# Nanobody substitutions against an HK97-gp10 family protein

The target is the HK97-gp10 family putative phage morphogenesis protein from Anaerotignum faecicola.

Target sequence: MAKLTFTGLDGYIAQLEKLRQSADGITKKALYEGAGVTADEIRSAVEALPTDNDRSAGHYLKGITDEQKAALAKGLGVAPFQSEGDRIDTLVGFTGYSDIQTPKYPQGQPLALIARIAESGTSFSQKTPFVRKALKTAKPKAEAEMKKVFETEIKRTMKG

Starting nanobody, numbered sequentially along the chain: QVQLVESGGGLVQAGGSLRLSCAASGIRFALVDMAWYRQDPGKQRALVARISNFGNTIYDDSVKGRFTISRDNAKNTVHLQMNSLKPEDTAVYYCNAYVPFLDENYWGQGTQVTVSS

Here is the predicted structure of the unmutated complex.
Amino acid sequence: MAKLTFTGLDGYIAQLEKLRQSADGITKKALYEGAGVTADEIRSAVEALPTDNDRSAGHYLKGITDEQKAALAKGLGVAPFQSEGDRIDTLVGFTGYSDIQTPKYPQGQPLALIARIAESGTSFSQKTPFVRKALKTAKPKAEAEMKKVFETEIKRTMKG
Amino acid sequence: QVQLVESGGGLVQAGGSLRLSCAASGIRFALVDMAWYRQDPGKQRALVARISNFGNTIYDDSVKGRFTISRDNAKNTVHLQMNSLKPEDTAVYYCNAYVPFLDENYWGQGTQVTVSS
């Protein structure tokens, strides 16, 4: 799980309150769209993950398997946002189990485990910090999308 | 515009299988909980299965072990695999999307499932 933090929205919220708008509803809509943009970036990062299906002895792994990558693509989620002052936080990540059964994981490998192997690597595998990099890319895009929502809703109120 | 489009319903003999599908558009699918509900004539819609945006599942006791809900967030679809069907599974099945961020529910038009003896 990774934490995604947004700041700087309090000015828009105050502006909506001055216009006697429902700031809570518009804020939720903005956060929903920003989280969606963030989820899109992480899904793209999953699609770009290197893979390596070679499990022969002594082989240093350049990535997770194609099966593991497909399982991550299905399992990405974003938790509800929480506000603290001028901060708005969420968690993004992978929960649950894949269908990939192994002797250690007869019900399927946990998605969080697969994501950690890709992100941090192991003594037998290369790391690819895809979540960390995707969040860096996503943050300005998500902030721009949220600002668009606020600005659109403020303009709609001024016209109506 | 949010749209949920169900498919895969129909007539099947008892003991058979069906796979219901629901395609969603106009929503941020990775942020919504998806569910299948059923409606019997004259009754309220009842939960059959739910899958959270993180993939956690809840099933009605009457379908555990027979039905499996799954989602594909890359394709914006949710599925209900219905195995070992019984005549009492006959109902209209509805796809539901709950958007926790907005506290809003969206519904499909429903698909008929009929299980003959």
């Amino acid at each position: 799980m990774a934490k995604l933090t947004f700041t700087g929205l309090d000015g828009y919220i105050a502006q909506l309150e001055k216009l006697r708008q429902s700031a809570d509803g518009i804020t939720k809509k903005a956060l929903y769209e920003g989280a969606g943009v963030t989820a899109d970036e992480i899904r793209s990062a999953v699609e770009a993950l290197p893979t390596d299906n070679d499990r022969s002895a002594g082989h240093y792994l350049k990535g997770i398997t194609d099966e593991q990558k497909a399982a991550l693509a299905k399992g990405l989620g974003v938790a509800p946002f929480q506000s603290e002052g001028d901060r708005i936080d969420t968690l993004v990540g992978f929960t649950g189990y894949s269908d990939i059964q192994t002797p250690k994981y007869p019900q399927g490998q946990p998605l969080a485990l697969i994501a950690r192997i890709a992100e941090s690597g192991t003594s037998f595998s290369q790391k690819t910090p895809f979540v960390r990099k995707a969040l860096k890319t996503a943050k300005p895009k998500a902030e721009a999308e949220m600002k668009k929502v606020f600005e659109t809703e403020i303009k709609r109120t001024m016209k109506g | 515009q949010v749209q949920l489009v169900e498919s895969g319903g129909g007539l099947v003999q008892a003991g058979g299988s069906l796979r219901l599908s629901c395609a969603a558009s106009g929503i941020r699918f990775a942020l919504v909980d998806m569910a299948w509900y059923r409606q019997d004539p004259g009754k309220q819609r009842a939960l059959v299965a739910r899958i959270s945006n993180f993939g956690n599942t809840i099933y009605d006791d009457s379908v555990k072990g027979r039905f499996t809900i799954s989602r594909d967030n890359a394709k914006n679809t949710v599925h209900l695999q219905m195995n070992s069907l019984k005549p009492e599974d006959t109902a209209v099945y509805y796809c539901n999307a709950y958007v926790p961020f907005l506290d809003e529910n969206y519904w499909g038009q429903g698909t008929q499932v009929t299980v003959s003896s």

All structures and binding effects described here come from computation, not from measurement.

## Round 1: Arg28 to His and Ala30 to Leu

Changing Arg28 to His and Ala30 to Leu, both in the binder's CDR1, is predicted to strengthen binding. Arg28 forms salt bridges with Glu33 and Asp40 on a target helix. His28 gives these up for packing and a hydrogen bond with Glu33, while keeping the backbone hydrogen bond to target Tyr32 and the packing on Tyr32 and Gly36.

Ala30 only grazes the target, whereas the longer Leu30 rests against its Ala39 and Leu76. Binder framework residue Asn76 also gains a hydrogen bond to target Arg43. The added hydrophobic contact plausibly helps, but the round does not separate the two substitutions. Both are carried forward.

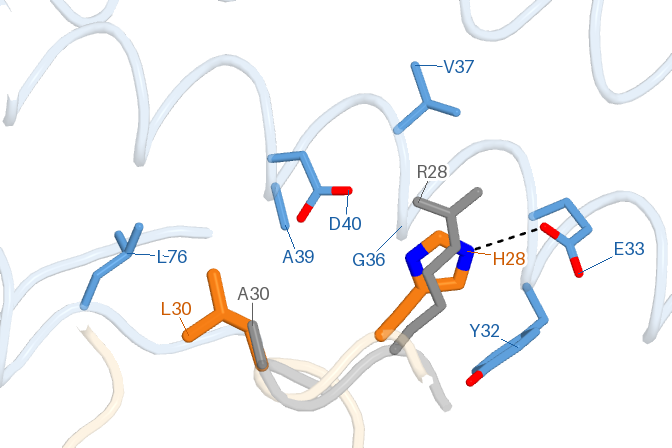
Arg28 to His and Ala30 to Leu near target Tyr32, Glu33, Ala39, Asp40 and Leu76, with old side chains in gray, new ones in orange and target residues in blue. In every panel, a dashed line is a polar contact in that particular model; some don't hold up in repeat predictions, and the text doesn't count them.

## Round 2: Leu31 to Val

With Leu31 to Val in CDR1, predicted binding is essentially unchanged. The smaller valine meets the same target residues as leucine, Tyr32, Ala35 and Val78, which probably explains why the two are interchangeable here. The best design so far keeps Leu31.

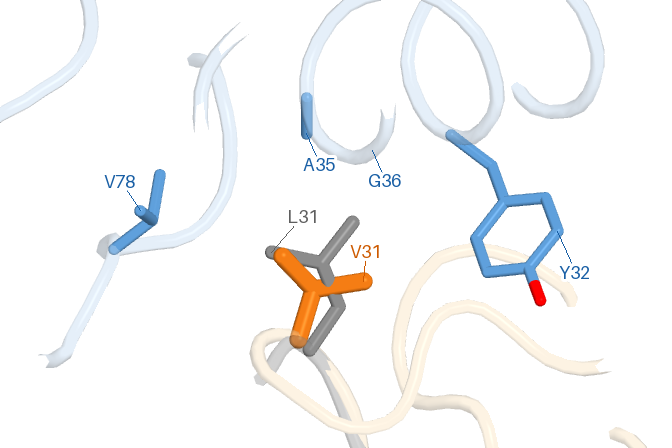
Leu31 to Val beside target Tyr32, Ala35 and Val78.

## Round 3: Leu102 to Ala

The variant with Leu102 to Ala in CDR3 ranks worse than the best design so far. Leucine lies against target Lys28 and Tyr32, but alanine only brushes Lys28. Its methyl group appears too short to cover the tyrosine ring and the aliphatic part of the lysine. Binder His28 gains a hydrogen bond to target Asp40, yet this does not make up the difference, and Leu102 stays.

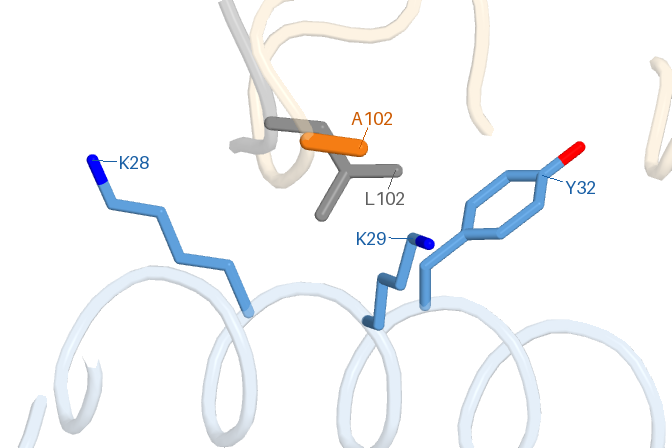
Leu102 to Ala beside target Lys28, Lys29 and Tyr32.

## Round 4: Leu31 to Tyr

Substituting Leu31 to Tyr gives a design that is expected to be a stronger binder. Tyrosine keeps leucine's contacts with target Tyr32, Ala35 and Val78, extends to Gly36 and Phe81, and hydrogen-bonds to Thr90 on a strand. A ring tipped with a hydroxyl seems to suit a mostly nonpolar site with a polar partner at its far end.

Binder Leu30 shifts its packing from target Ala39 to Val78. Binder Asn53 and Asn73 lose hydrogen bonds to the backbone of target Val78 and Leu76, respectively, a cost that is apparently outweighed. Tyr31 is adopted.

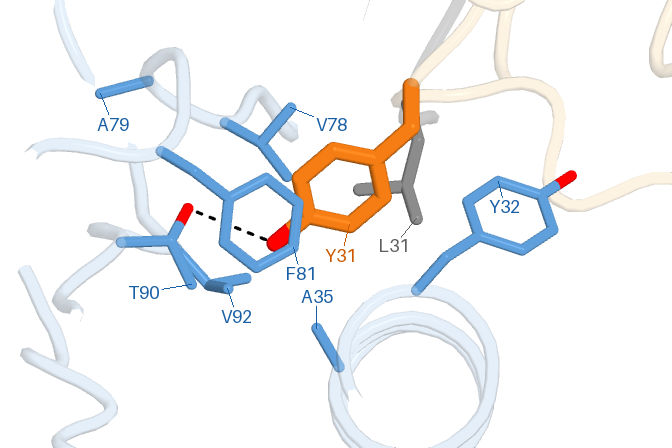
Leu31 to Tyr among target Tyr32, Ala35, Val78, Phe81 and Thr90.

## Round 5: Phe101 to Trp and Leu102 to His

The CDR3 pair Phe101 to Trp and Leu102 to His scores far below the best design so far. Phe101 sits against target Lys28, Leu31 and Phe81, and Leu102 against Lys28, Lys29 and Tyr32. The variant has no reliable modelled placement, so its contacts are unknown. Tryptophan may be too bulky or histidine too polar, but either substitution could be responsible. Neither is kept.

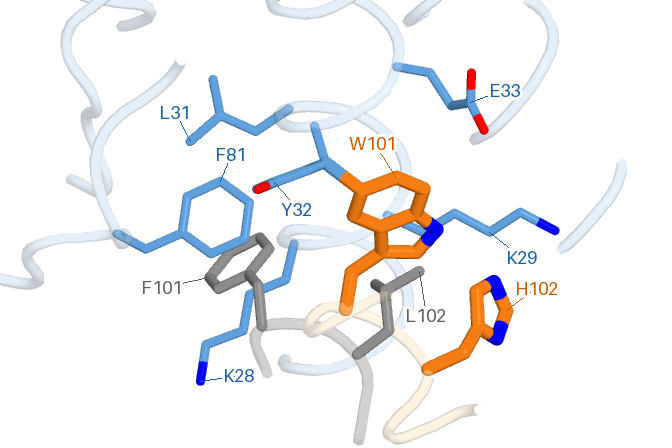
Phe101 to Trp and Leu102 to His near target Lys28, Lys29, Leu31, Tyr32 and Phe81.

## Round 6: Val32 to Ala and Val99 to Ile

Predicted binding is improved by Val32 to Ala in CDR1 together with Val99 to Ile in CDR3. Binder Val32 makes only a glancing contact with target Tyr32, and Ala32 makes no consistent one. Ile99 packs on that tyrosine just as Val99 does. Its extra carbon may cover the ring more fully, but the contacts do not clearly explain the gain or assign it to either position. Both substitutions are retained.

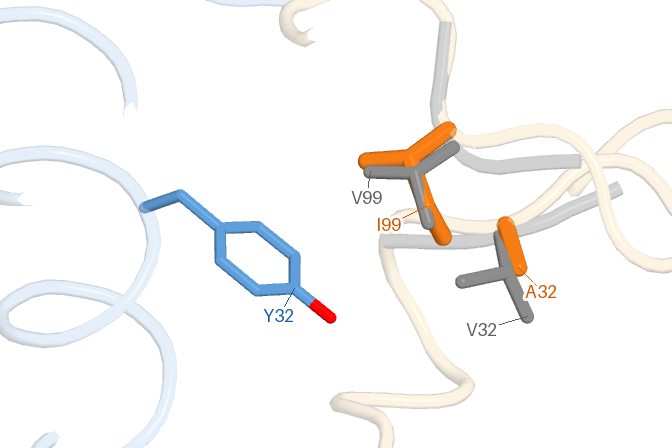
Val32 to Ala and Val99 to Ile around target Tyr32.

## Round 7: Phe54 to Ala

Phe54 to Ala in CDR2 ranks better than the best design so far. Phenylalanine lies on the target loop at Val78, Ala79 and Pro80, while alanine has no lasting contact with the target. The contacts offer no explanation for the improvement, though they do show that the model does not depend on this packing. Ala54 is carried forward.

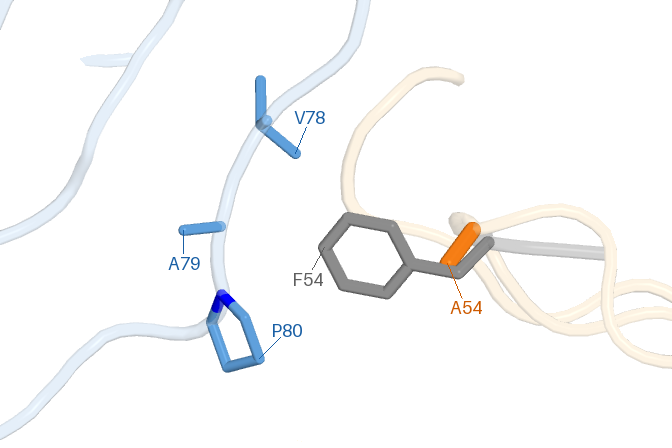
Phe54 to Ala beside target Val78, Ala79 and Pro80.

## Round 8: Tyr31 to Ala and Asn53 to Asp

Combining Tyr31 to Ala with Asn53 to Asp in CDR2 is predicted to weaken binding greatly. The variant cannot be positioned with confidence. Alanine lacks both the ring that spans target Tyr32, Ala35, Val78 and Phe81 and the hydroxyl that reaches Thr90. Asn53 is only marginally in contact with target Val78, so losing the tyrosine is the likelier cause, although a new negative charge near that valine could contribute. Both substitutions are dropped.

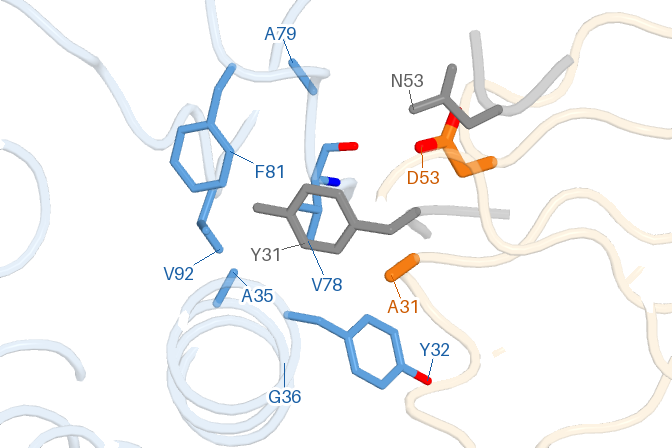
Tyr31 to Ala and Asn53 to Asp near target Tyr32, Ala35, Val78 and Phe81.

## Round 9: Tyr31 to Arg and Leu102 to Gly

A design carrying Tyr31 to Arg and Leu102 to Gly is expected to be a much weaker binder. No dependable model of the complex emerges. Arginine would bring a charge into the largely hydrophobic site of Tyr31, and glycine removes the side chain that covers target Lys28, Lys29 and Tyr32. Either could account for the result, and the best design so far stands.

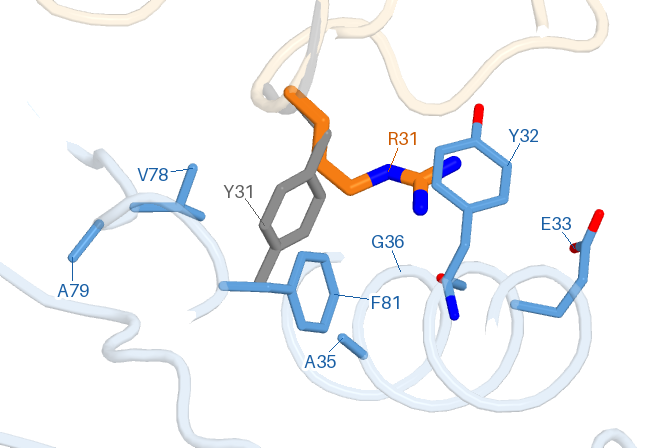
Tyr31 to Arg, laid onto the earlier design's pose, near target Tyr32, Ala35, Val78 and Phe81.

## Round 10: Leu102 to Tyr

Leu102 to Tyr alone ranks far worse than the best design so far. Leucine's fit against target Lys28, Lys29 and Tyr32 gives way to an uncertain binding arrangement. Since alanine also ranks worse in round 3, the position seems to need a medium-sized aliphatic group, with a rigid phenol ring perhaps too large to fit. Leu102 remains.

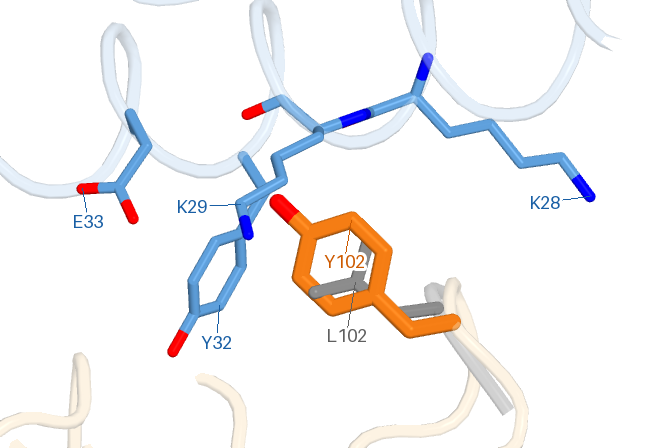
Leu102 to Tyr, laid onto the earlier design's pose, beside target Lys28, Lys29, Tyr32 and Glu33.

## Round 11: Tyr31 to Ile

With Tyr31 to Ile, predicted binding is sharply reduced. Isoleucine still meets target Tyr32 and Val78 but loses Ala35, Phe81 and the hydrogen bond to Thr90. Binder His28 and Asn53 pick up hydrogen bonds to target Asp40 and the Val78 backbone, respectively, without compensating. Like leucine and valine, isoleucine appears too short to span the site, and it is not kept.

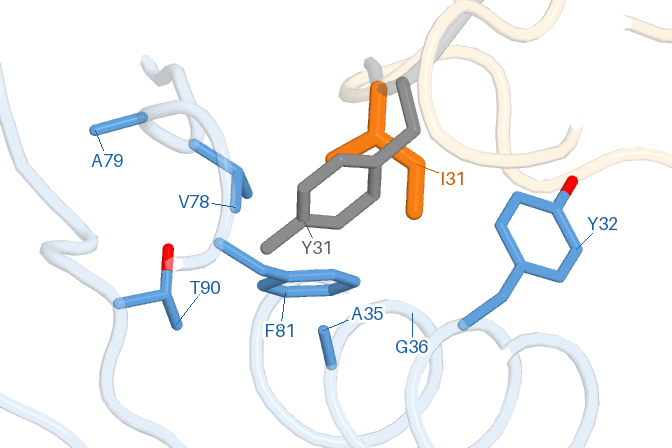
Tyr31 to Ile among target Tyr32, Ala35, Val78, Phe81 and Thr90.

## Round 12: Leu30 to Val

The Leu30 to Val variant scores well below the best design so far, by a large margin. Leucine contacts both Leu76 and Val78 in the target loop, but valine reaches only Val78. The hydrogen bond from binder Asn76 to target Arg43, which appeared in round 1, is also lost. Leucine's extra length probably helps seat this edge of the interface, and Leu30 stays.

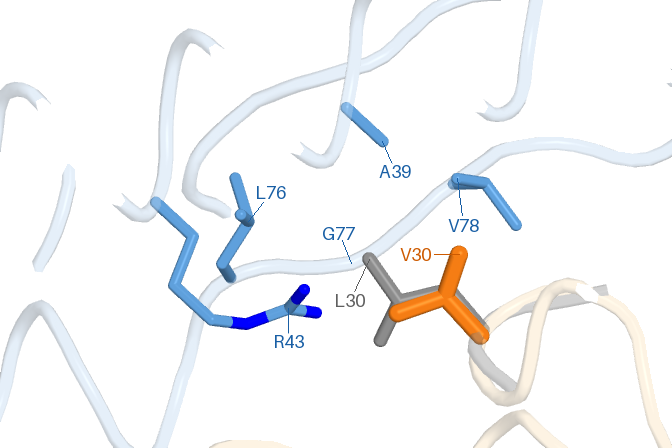
Leu30 to Val near target Arg43, Leu76 and Val78.

## Round 13: Tyr31 to Phe

Tyr31 to Phe is predicted to weaken binding by a wide margin. Phenylalanine preserves the packing on target Tyr32, Ala35, Val78 and Phe81 and adds Gly36, but it cannot hydrogen-bond to Thr90. Binder Ala74 also loses contact with target Ala73. Because the two side chains differ only by a hydroxyl, the result suggests that the bond to Thr90 supplies much of tyrosine's advantage. Tyr31 is retained.

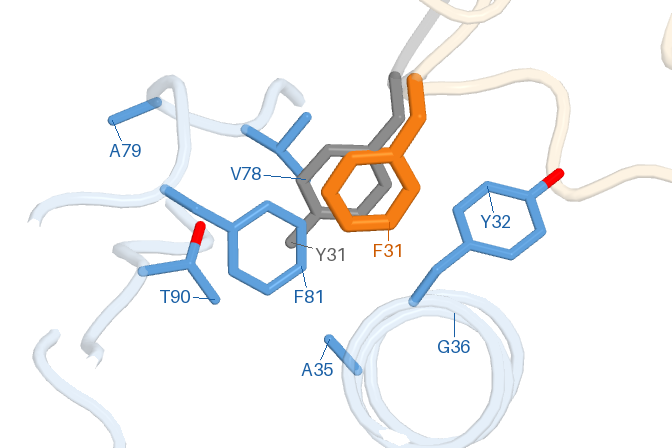
Tyr31 to Phe among target Tyr32, Ala35, Val78, Phe81 and Thr90.

## Round 14: His28 to Arg and Tyr31 to Leu

Returning two positions to their starting residues, His28 to Arg and Tyr31 to Leu, ranks far worse. Arginine restores the salt bridges with target Glu33 and Asp40, and binder Asp72 and Asn73 gain contacts with target Lys74. Leucine, however, reaches neither Phe81 nor Thr90 on the target. That loss fits rounds 4, 11 and 13, while the effect of arginine itself remains unresolved. Neither substitution is adopted.

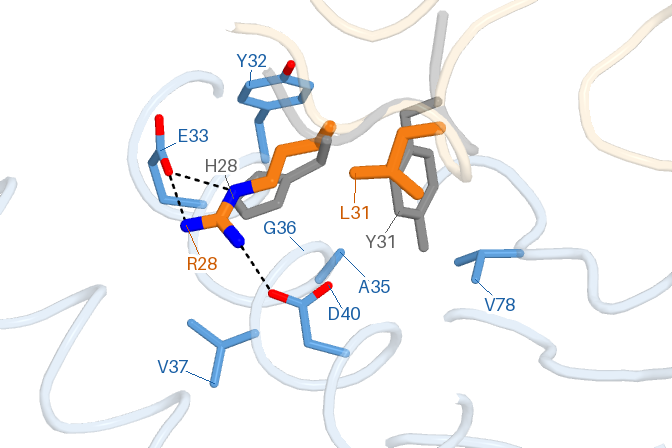
His28 to Arg and Tyr31 to Leu near target Tyr32, Glu33, Ala35, Asp40 and Val78.

## Round 15: His28 to Arg and Leu30 to Phe

Predicted binding is greatly reduced when His28 to Arg is paired with Leu30 to Phe. In the best design so far, His28 hydrogen-bonds to target Glu33 and Leu30 rests on target Leu76 and Val78, but the variant's contacts cannot be established. Arg28 is accommodated in the starting model and in round 14, so crowding by phenylalanine is a plausible cause, though it is not tested alone. Both substitutions are discarded.

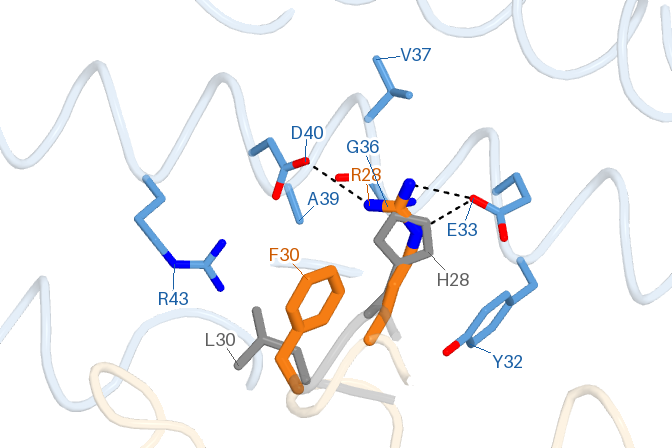
His28 to Arg and Leu30 to Phe near target Tyr32, Glu33, Ala39, Asp40 and Arg43.

## The final design

The best design overall comes from round 7 and carries Arg28 to His, Ala30 to Leu, Leu31 to Tyr, Val32 to Ala, Phe54 to Ala and Val99 to Ile. It ranks far better than the starting nanobody, and its interface is predicted with confidence.

Final sequence: QVQLVESGGGLVQAGGSLRLSCAASGIHFLYADMAWYRQDPGKQRALVARISNAGNTIYDDSVKGRFTISRDNAKNTVHLQMNSLKPEDTAVYYCNAYIPFLDENYWGQGTQVTVSS

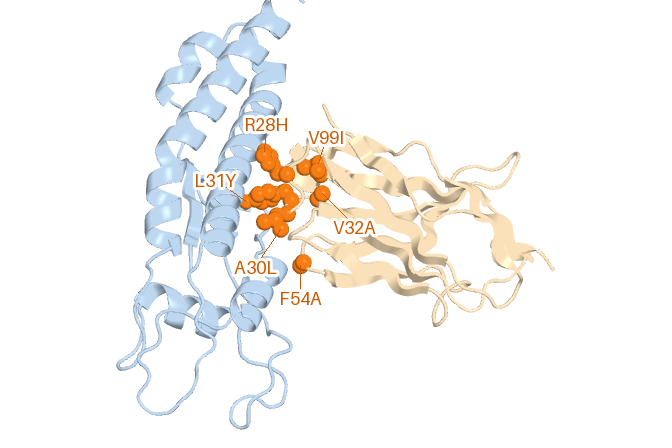
The whole final complex, with the target in pale blue, the binder in pale orange and side chains that differ from the start as orange spheres.

## What the predictions favor against this target

The predictions favor a binder that surrounds target Tyr32 with CDR1 and CDR3 and reaches across to the loop from Leu76 to Phe81. The clearest preference is for tyrosine at binder position 31, where the ring fills a nonpolar site and the hydroxyl meets target Thr90. Aliphatic residues and phenylalanine fall short there.

Leucine is favored at binder position 30, against target Leu76 and Val78, and at 102, against target Lys28, Lys29 and Tyr32. Shortening either is unfavorable, as is tyrosine at 102. Binder His28 supplies polar contacts with target Tyr32 and Glu33, Ile99 covers Tyr32, and Phe101 lies on target Lys28, Leu31 and Phe81, although none of these is tested alone. Framework residues Asn73 and Asn76 add hydrogen bonds to target Arg43.

At binder position 54, the predictions prefer alanine to phenylalanine. More generally, they argue against giving up well-fitted packing or the bond to target Thr90 in exchange for salt bridges or hydrogen bonds elsewhere.